User: The target is an Asp23/Gls24 family envelope stress response protein from Georgenia.

Target sequence: MAEQRGAVRVTDRVVERIARTAVLQVDGVAPEGSTTGAIGGALGRTYPRVDCTVAGDHVRVSVEIEMLWPASAARVAREVQEAVADQLGRYAGLRADTVHVLVARVAAAAQEPRRVQ

Starting nanobody, numbered sequentially: QVQLQESGGGLVQAGGSLRLSCAASGNILSKHMDGWYRQAPGKEREFVAAISTEGNTGYADSVKGRFTISRDNAKNTVYLQMNSLKPEDTAVYYCASGNRYYWGQGTQVTVSS

Predicted starting complex, target first:
């Protein structure tokens, strides 16, 4: 028998772009570089940060976001998980069984980051 | 294409009230978190108020109890009711939607002593 390599082959950069686009479309996720105040872009982190690790037809995704207050962290995190999994399945043919989401900053307030699983 | 239009700004005496409106083309306001921001001369743009799609509201400390954000989904319009206005509320007020990707042109609010 011949060994089949499964899934659509896409570059890691394309996988990250699909995931990042999905993240940014979720209501309550701040756009890139929109951190309130002077810190975030030039002196620190820019959000969202997306890491994807592909293995076969599966992908592990970790996302760090800035959230727009007063959106619910639970709702935003859930919708990010769903959107990333759906878009990677739809456009990259990958299964994202787990999408980890960290709410690292909350815009419009000087707030400590929230952790969401 | 999305367009946001603010209205309702103007000159008002301290202690007075104004109601700002933000109308959007399309159905964006009912599907997205919306907010009001302001910028006074020589200062950075600052958060004033926001309303999430789930209906949560949030206010800057400087306006709590005086300002109220609301949304009328049937009219695709977001409002900012500003009561007990103070001279320090003088600024250009901007409406934003779609995770701050869409911004209006701004409307001037001037509060005189």
């Amino acid at each position: 028998m011949a060994e089949q390599r499964g899934a659509v082959r896409v570059t890691d950069r394309v996988v990250e772009r699909i995931a990042r686009t999905a993240v940014l479309q979720v209501d309550g996720v701040a756009p890139e570089g929109s951190t309130t105040g002077a810190i975030g872009g030039a002196l620190g982190r820019t959000y969202p940060r997306v890491d994807c690790t592909v293995a076969g037809d599966h992908v592990r995704v970790s996302v760090e976001i800035e959230m727009l207050w007063p959106a619910s962290a639970a709702r935003v995190a859930r919708e990010v998980q769903e959107a990333v999994a759906d878009q990677l399945g739809r456009y990259a043919g990958l299964r994202a069984d787990t999408v980890h989401v960290l709410v690292a900053r909350v815009a419009a307030a000087a707030q400590e980051p929230r952790r969401v699983q | 294409q999305v367009q946001l239009q603010e209205s309702g700004g103007g000159l008002v005496q301290a202690g007075g009230s104004l109601r700002l409106s933000c109308a959007a083309s399309g159905n964006i306001l009912s599907k997205h978190m919306d907010g009001w921001y302001r910028q006074a001369p020589g200062k950075e743009r600052e958060f004033v108020a926001a309303i999430s799609t789930e209906g949560n509201t949030g206010y800057a400390d400087s306006v709590k109890g005086r300002f109220t954000i609301s949304r009328d989904n049937a009219k695709n319009t977001v409002y900012l009711q500003m009561n007990s206005l103070k001279p320090e509320d003088t600024a250009v007020y901007y409406c934003a939607s779609g995770n701050r990707y869409y911004w209006g042109q701004g409307t001037q609010v001037t509060v005189s002593s």

Every structure and binding outcome here is computed rather than measured.

Is binding lost with Thr53→Ser + Thr57→Leu in the nanobody's CDR2? Thr53 rests against target Asp27, and Thr57 grazes target Pro70.

Model: No, predicted binding improves, making this the running best. Ser53 hydrogen-bonds to target Asp27 and Arg75, while Leu57 still only grazes Pro70. The new bonds may explain the gain, though neither swap is isolated.

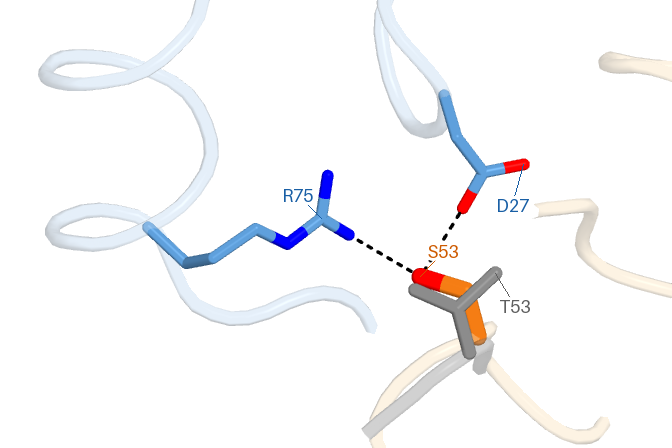
Thr53→Ser near target Asp27 and Arg75, with the old side chain gray, the new orange and target residues blue. Here and below, any dashes link polar atoms that lie close in one sampled model; the discussion ignores those that don't recur across predictions.

User: Summarise the consequence of His32→Asn + Leu57→Tyr + Tyr59→Lys. The old residues brush target Asp27, Pro70 and Trp69, respectively.

Model: Reduced predicted binding. All three positions stay marginal, and binder Met33 gains contact with target Trp69, so the contacts don't explain the decline.

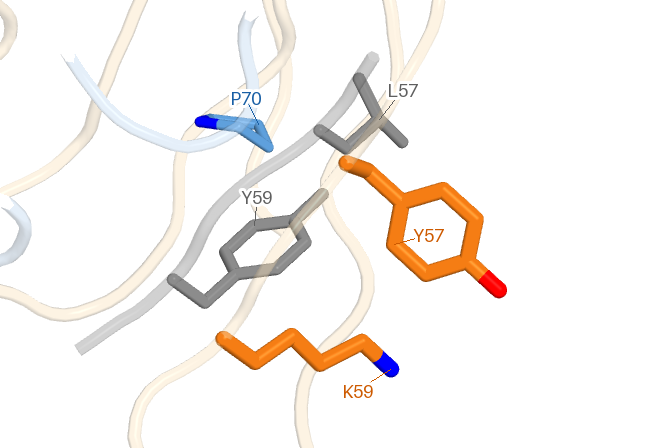
Leu57→Tyr + Tyr59→Lys near target Pro70.

User: Characterise Glu54→Tyr + Asn56→Val. Glu54 touches target Ala71, bonds to Ser72's backbone and salt-bridges Arg75; Asn56 lies against target Pro70 and bonds to its backbone.

Model: Very unfavourable: predicted binding suffers badly. No reliable pose emerges. Losing the charge pair and Asn56's amide together plausibly unmoors CDR2.

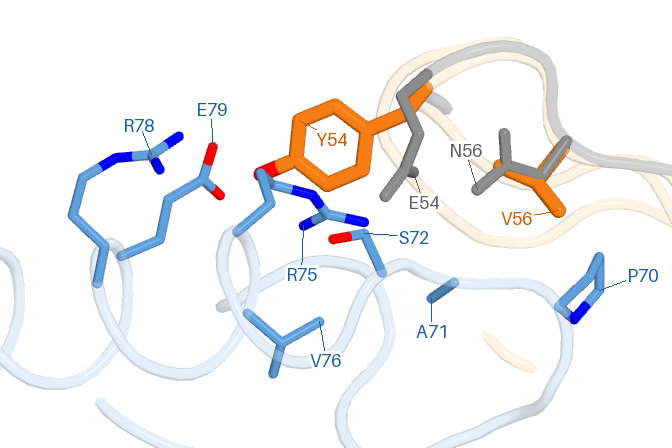
Glu54→Tyr + Asn56→Val overlaid on the earlier pose, near target Pro70, Ser72 and Arg75.

User: Up, down or flat after Lys31→Arg? This CDR1 lysine hardly reaches target Asp27.

Model: Flat in the prediction, so the running best stands. Arginine keeps the charge and is just as peripheral.

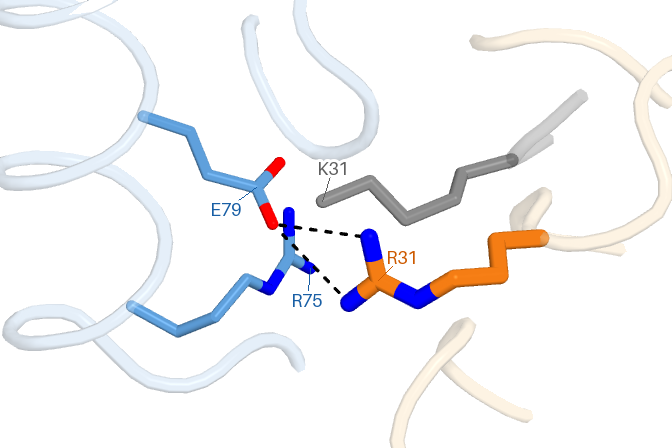
Lys31→Arg near target Arg75 and Glu79.

User: Is His32→Tyr stronger or weaker than the running best? His32 only skims target Asp27.

Model: Weaker, as modelled. Tyr32 presses against Asp27 and binder Met33 reaches target Trp69, but binder Glu54 loses target Ala71. The larger ring may nudge neighbouring loops, though the cause is unclear.

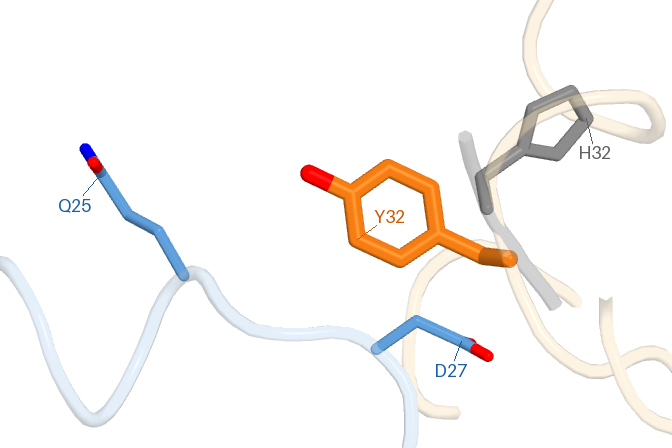
His32→Tyr near target Gln25 and Asp27.

User: Is binding lost with Ser53→Asn + Asn99→Pro + Arg100→Pro? Ser53 bonds to target Asp27 and Arg75. In CDR3, Asn99 bonds to the backbone of target Val26, Gly28 and Val29, and Arg100 leans on target Leu68.

Model: Yes, predicted binding declines sharply. The complex has no dependable arrangement. Proline cannot donate hydrogen bonds, and two in succession could distort CDR3, although Asn53 may contribute.

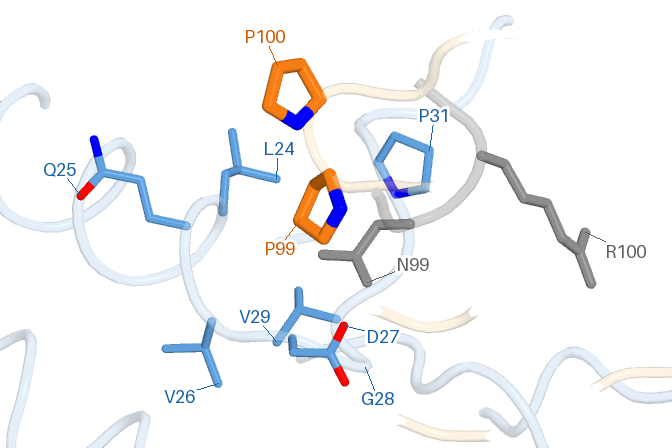
Asn99→Pro + Arg100→Pro overlaid on the earlier pose, near target Val26, Gly28 and Val29.

User: Summarise the consequence of Asn56→Leu, at the residue that sits against target Pro70 and bonds to its backbone.

Model: Greatly reduced predicted binding. Leucine still touches Pro70 but lacks the hydrogen bond, and the pose shifts. Binder Ser52 and Glu54 lose target Ala71, and binder Ser53 loses target Arg75. The amide probably holds CDR2 in register, consistent with the poor Val56 variant.

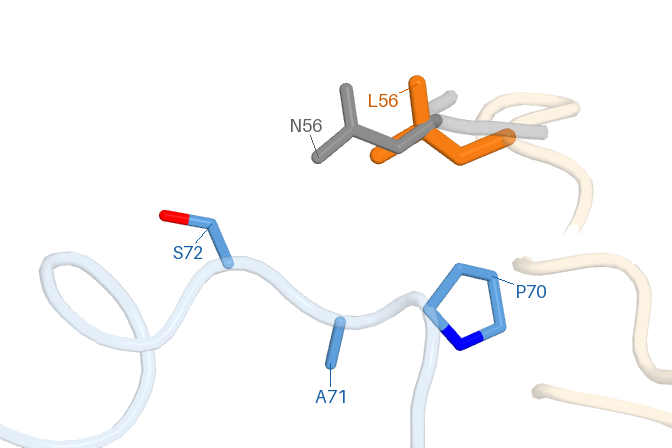
Asn56→Leu near target Pro70, Ala71 and Ser72.

User: Characterise Lys31→Arg + Met33→Tyr + Leu57→Thr. Met33 contacts target Leu68 and bonds through its backbone to target Asp27; the others graze target Asp27 and Pro70.

Model: Neutral: predicted binding is about unaltered, and the running best stays. Tyr33 covers target Leu68, Trp69 and Pro70 and bonds to Trp69's backbone, but the Asp27 bond disappears. Binder Ser52 and Glu54 also lose some packing, so gains and losses may cancel.

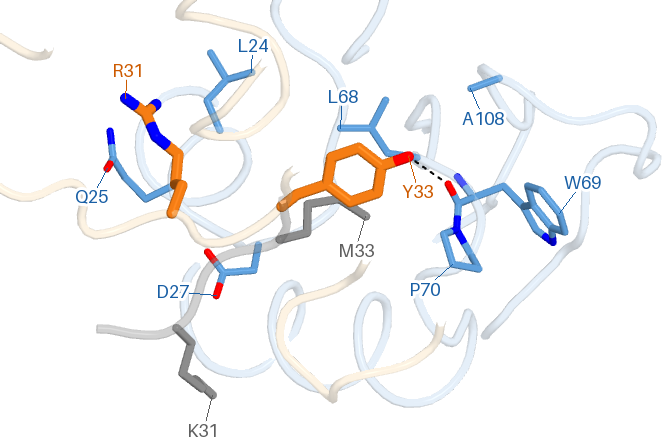
Met33→Tyr + Lys31→Arg, with target Asp27, Leu68, Trp69 and Pro70.

User: Up, down or flat after His32→Arg + Met33→Arg + Tyr101→Asp? His32 skims target Asp27, Met33 holds target Asp27 and Leu68, and Tyr101 rests on target Pro31.

Model: Up in the prediction; this becomes the running best. Arg33 keeps both contacts and adds a bond to target Trp69's backbone. Arg32 stays marginal, Asp101 has no lasting contact, and binder Arg100 leaves target Leu68. Arg33's long, polar-tipped side chain is a plausible contributor, but credit cannot be separated.

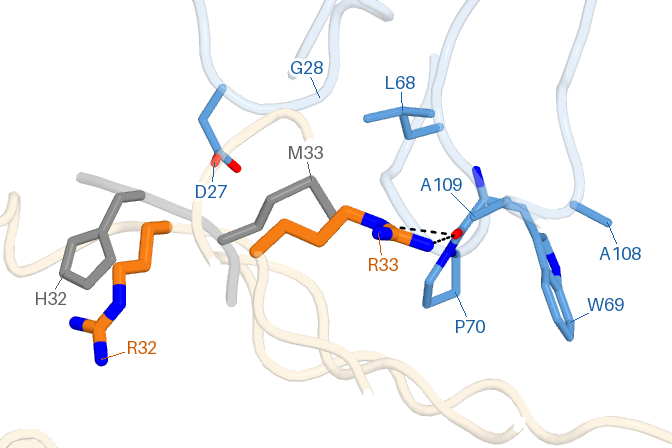
Met33→Arg + His32→Arg near target Asp27, Leu68 and Trp69.

User: Is Ser53→Asp + Gly58→Ser + Arg100→Lys stronger or weaker? Ser53 links target Asp27 and Arg75, Gly58 brushes target Trp69 and Pro70, and Arg100 now salt-bridges target Glu112.

Model: Much weaker, as predicted. No convincing pose forms. Asp53 could repel target Asp27, and Ser58 could crowd the interface, but no swap is isolated.

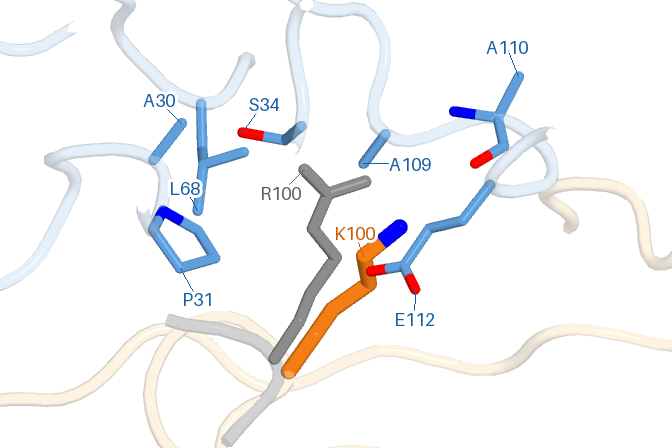
Arg100→Lys overlaid on the earlier pose, near target Pro31, Leu68 and Glu112.

User: Is binding lost with Arg32→Gln + Ser52→Val + Glu54→Ala? Arg32 grazes target Asp27, Ser52 sits against target Pro70 and Ala71, and Glu54 holds target Ser72 and Arg75.

Model: Yes, predicted binding falls steeply. The nanobody's placement becomes uncertain. Alanine cannot supply the salt bridge or side-chain hydrogen bond, and branched Val52 may fit poorly.

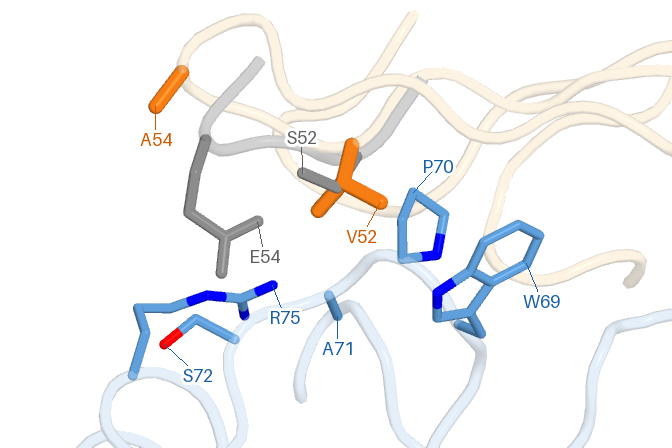
Glu54→Ala + Ser52→Val overlaid on the earlier pose, near target Pro70, Ala71, Ser72 and Arg75.

User: Summarise the consequence of Arg33→Lys + Ser53→Arg + Asn99→Gly. Arg33 bonds to target Asp27 and Trp69, Ser53 to target Asp27 and Arg75, and Asn99 to the backbone of target Leu24, Val26, Gly28 and Val29.

Model: Severely reduced predicted binding. No trustworthy pose remains. Glycine removes the amide that probably secures that target backbone, while Arg53 would put bulk and like charge beside target Arg75. Either could matter, as could Lys33.

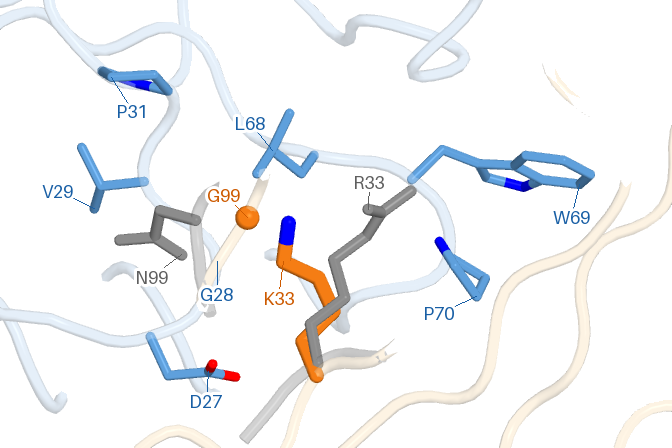
Asn99→Gly + Arg33→Lys overlaid on the earlier pose, near target Asp27, Gly28, Val29 and Trp69.

User: Characterise Gly58→Val. The glycine makes only faint contact with target Trp69 and Pro70.

Model: Strongly unfavourable in the prediction. The pose is left unresolved. There may be no room for a side chain, or the binder backbone may need glycine's flexibility; both ideas also fit the Ser58 variant. Faint contact need not mean freedom to change.

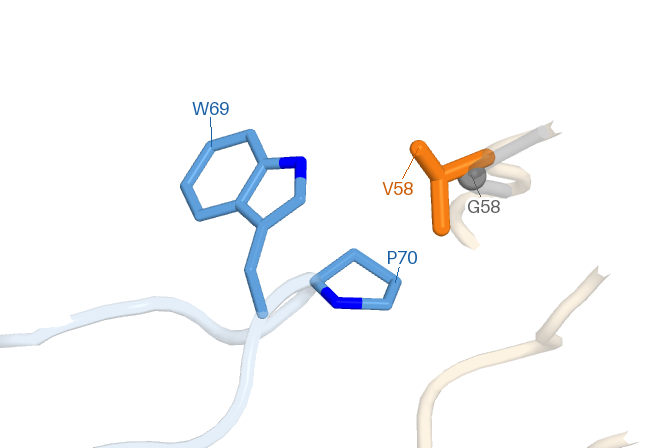
Gly58→Val near target Trp69 and Pro70.

User: Up, down or flat after Ala50→Arg + Tyr59→Ala? Both lightly touch target Trp69, and Ala50 also brushes target Pro70.

Model: Far down, as computed. The nanobody docks differently, with neither new residue in steady contact. Arginine may be too large for the original fit, though losing Tyr59's ring could also matter.

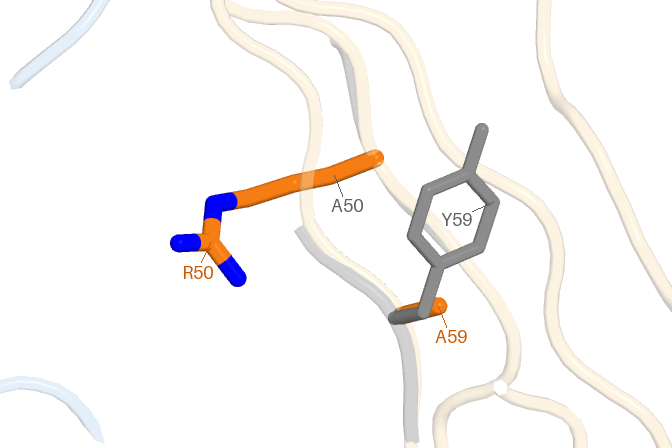
Ala50→Arg + Tyr59→Ala, with the old binder overlaid on the new pose and no target residue close enough to draw.

User: Is Ser52→Asp stronger or weaker? Ser52 nestles against target Pro70 and Ala71.

Model: Weaker, by prediction. Asp52 salt-bridges target Arg75 but approaches the like-charged target Asp27. Binder Arg33 gains a salt bridge to Asp27, yet binder Ser53 and Glu54 lose their hydrogen bonds to Arg75 and target Ser72, respectively. Repulsion and rearrangement seem to outweigh the new pairs.

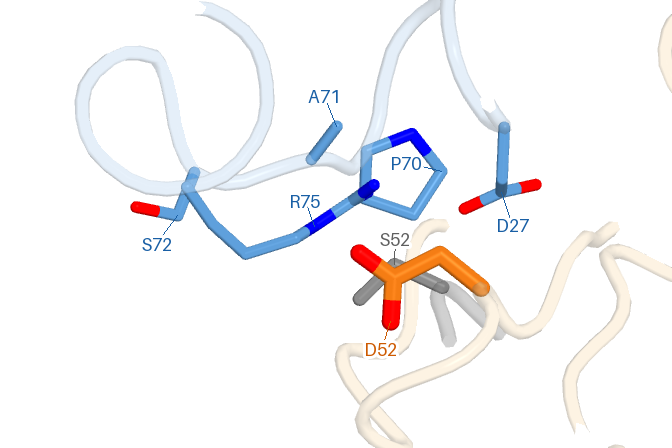
Ser52→Asp near target Asp27, Pro70, Ala71 and Arg75.

User: Is binding lost with Glu54→Lys? Glu54 lies along target Ala71, bonds to Ser72's backbone and pairs with Arg75.

Model: Yes, predicted binding drops heavily. No credible pose is found. Lysine would face Arg75 with like charge. Since the Tyr54 and Ala54 variants also fare badly, losing the carboxylate is the likely common thread.

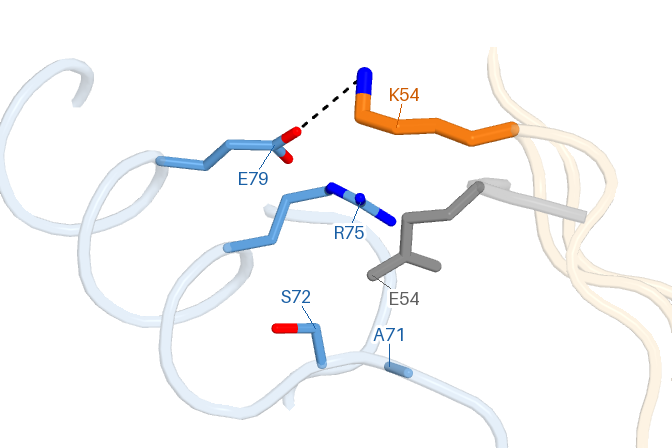
Glu54→Lys near target Ala71, Ser72, Arg75 and Glu79.

User: Summarise the consequence of Arg100→Leu. Arg100 lies against target Glu112 and forms a salt bridge with it.

Model: Enhanced predicted binding, and it becomes the running best. Leu100 settles against target Pro31, Leu68 and Ala110. Covering this nonpolar patch probably repays more than the lost salt bridge.

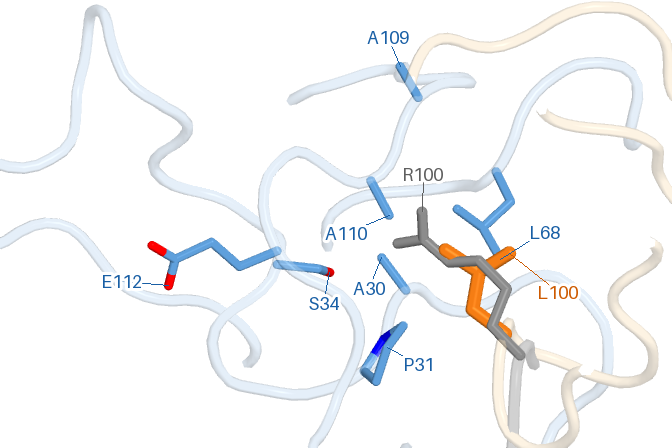
Arg100→Leu near target Pro31, Leu68, Ala110 and Glu112.

User: Which design is best overall, and what does this target want?

Model: The best carries Thr53→Ser + Thr57→Leu, His32→Arg + Met33→Arg + Tyr101→Asp, and Arg100→Leu. It has a confidently modelled interface and is predicted to bind far better than the start.

Final sequence: QVQLQESGGGLVQAGGSLRLSCAASGNILSKRRDGWYRQAPGKEREFVAAISSEGNLGYADSVKGRFTISRDNAKNTVYLQMNSLKPEDTAVYYCASGNLDYWGQGTQVTVSS

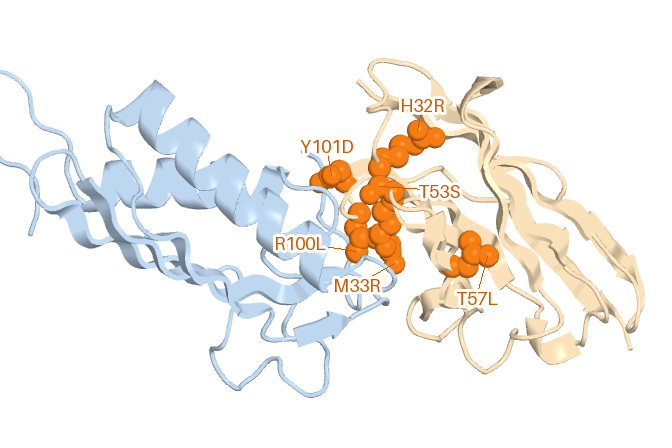
The final complex, with the target pale blue, the binder pale orange and changed side chains as orange spheres.

The predictions favor precise polar contacts from the binder's CDR2: a small hydroxyl at 53 between target Asp27 and Arg75, a carboxylate at 54 for Arg75, and an amide at 56 for target Pro70's backbone. Binder Arg33 reaches target Trp69's backbone and Asn99 grips the target's Leu24–Val29 backbone, though neither is tested alone.

They also favor nonpolar cover, with binder Leu100 on target Pro31, Leu68 and Ala110. In the framework, Phe47 rests on target Trp69, Ala108 and Ala109, and Tyr37 bonds to Ala108's backbone.

On the binder, the predictions favor keeping Gly58 and probably small residues at 50 and 52. They argue against tyrosine at 32, negative charge at 52, positive charge at 54 and nonpolar replacements for Asn56.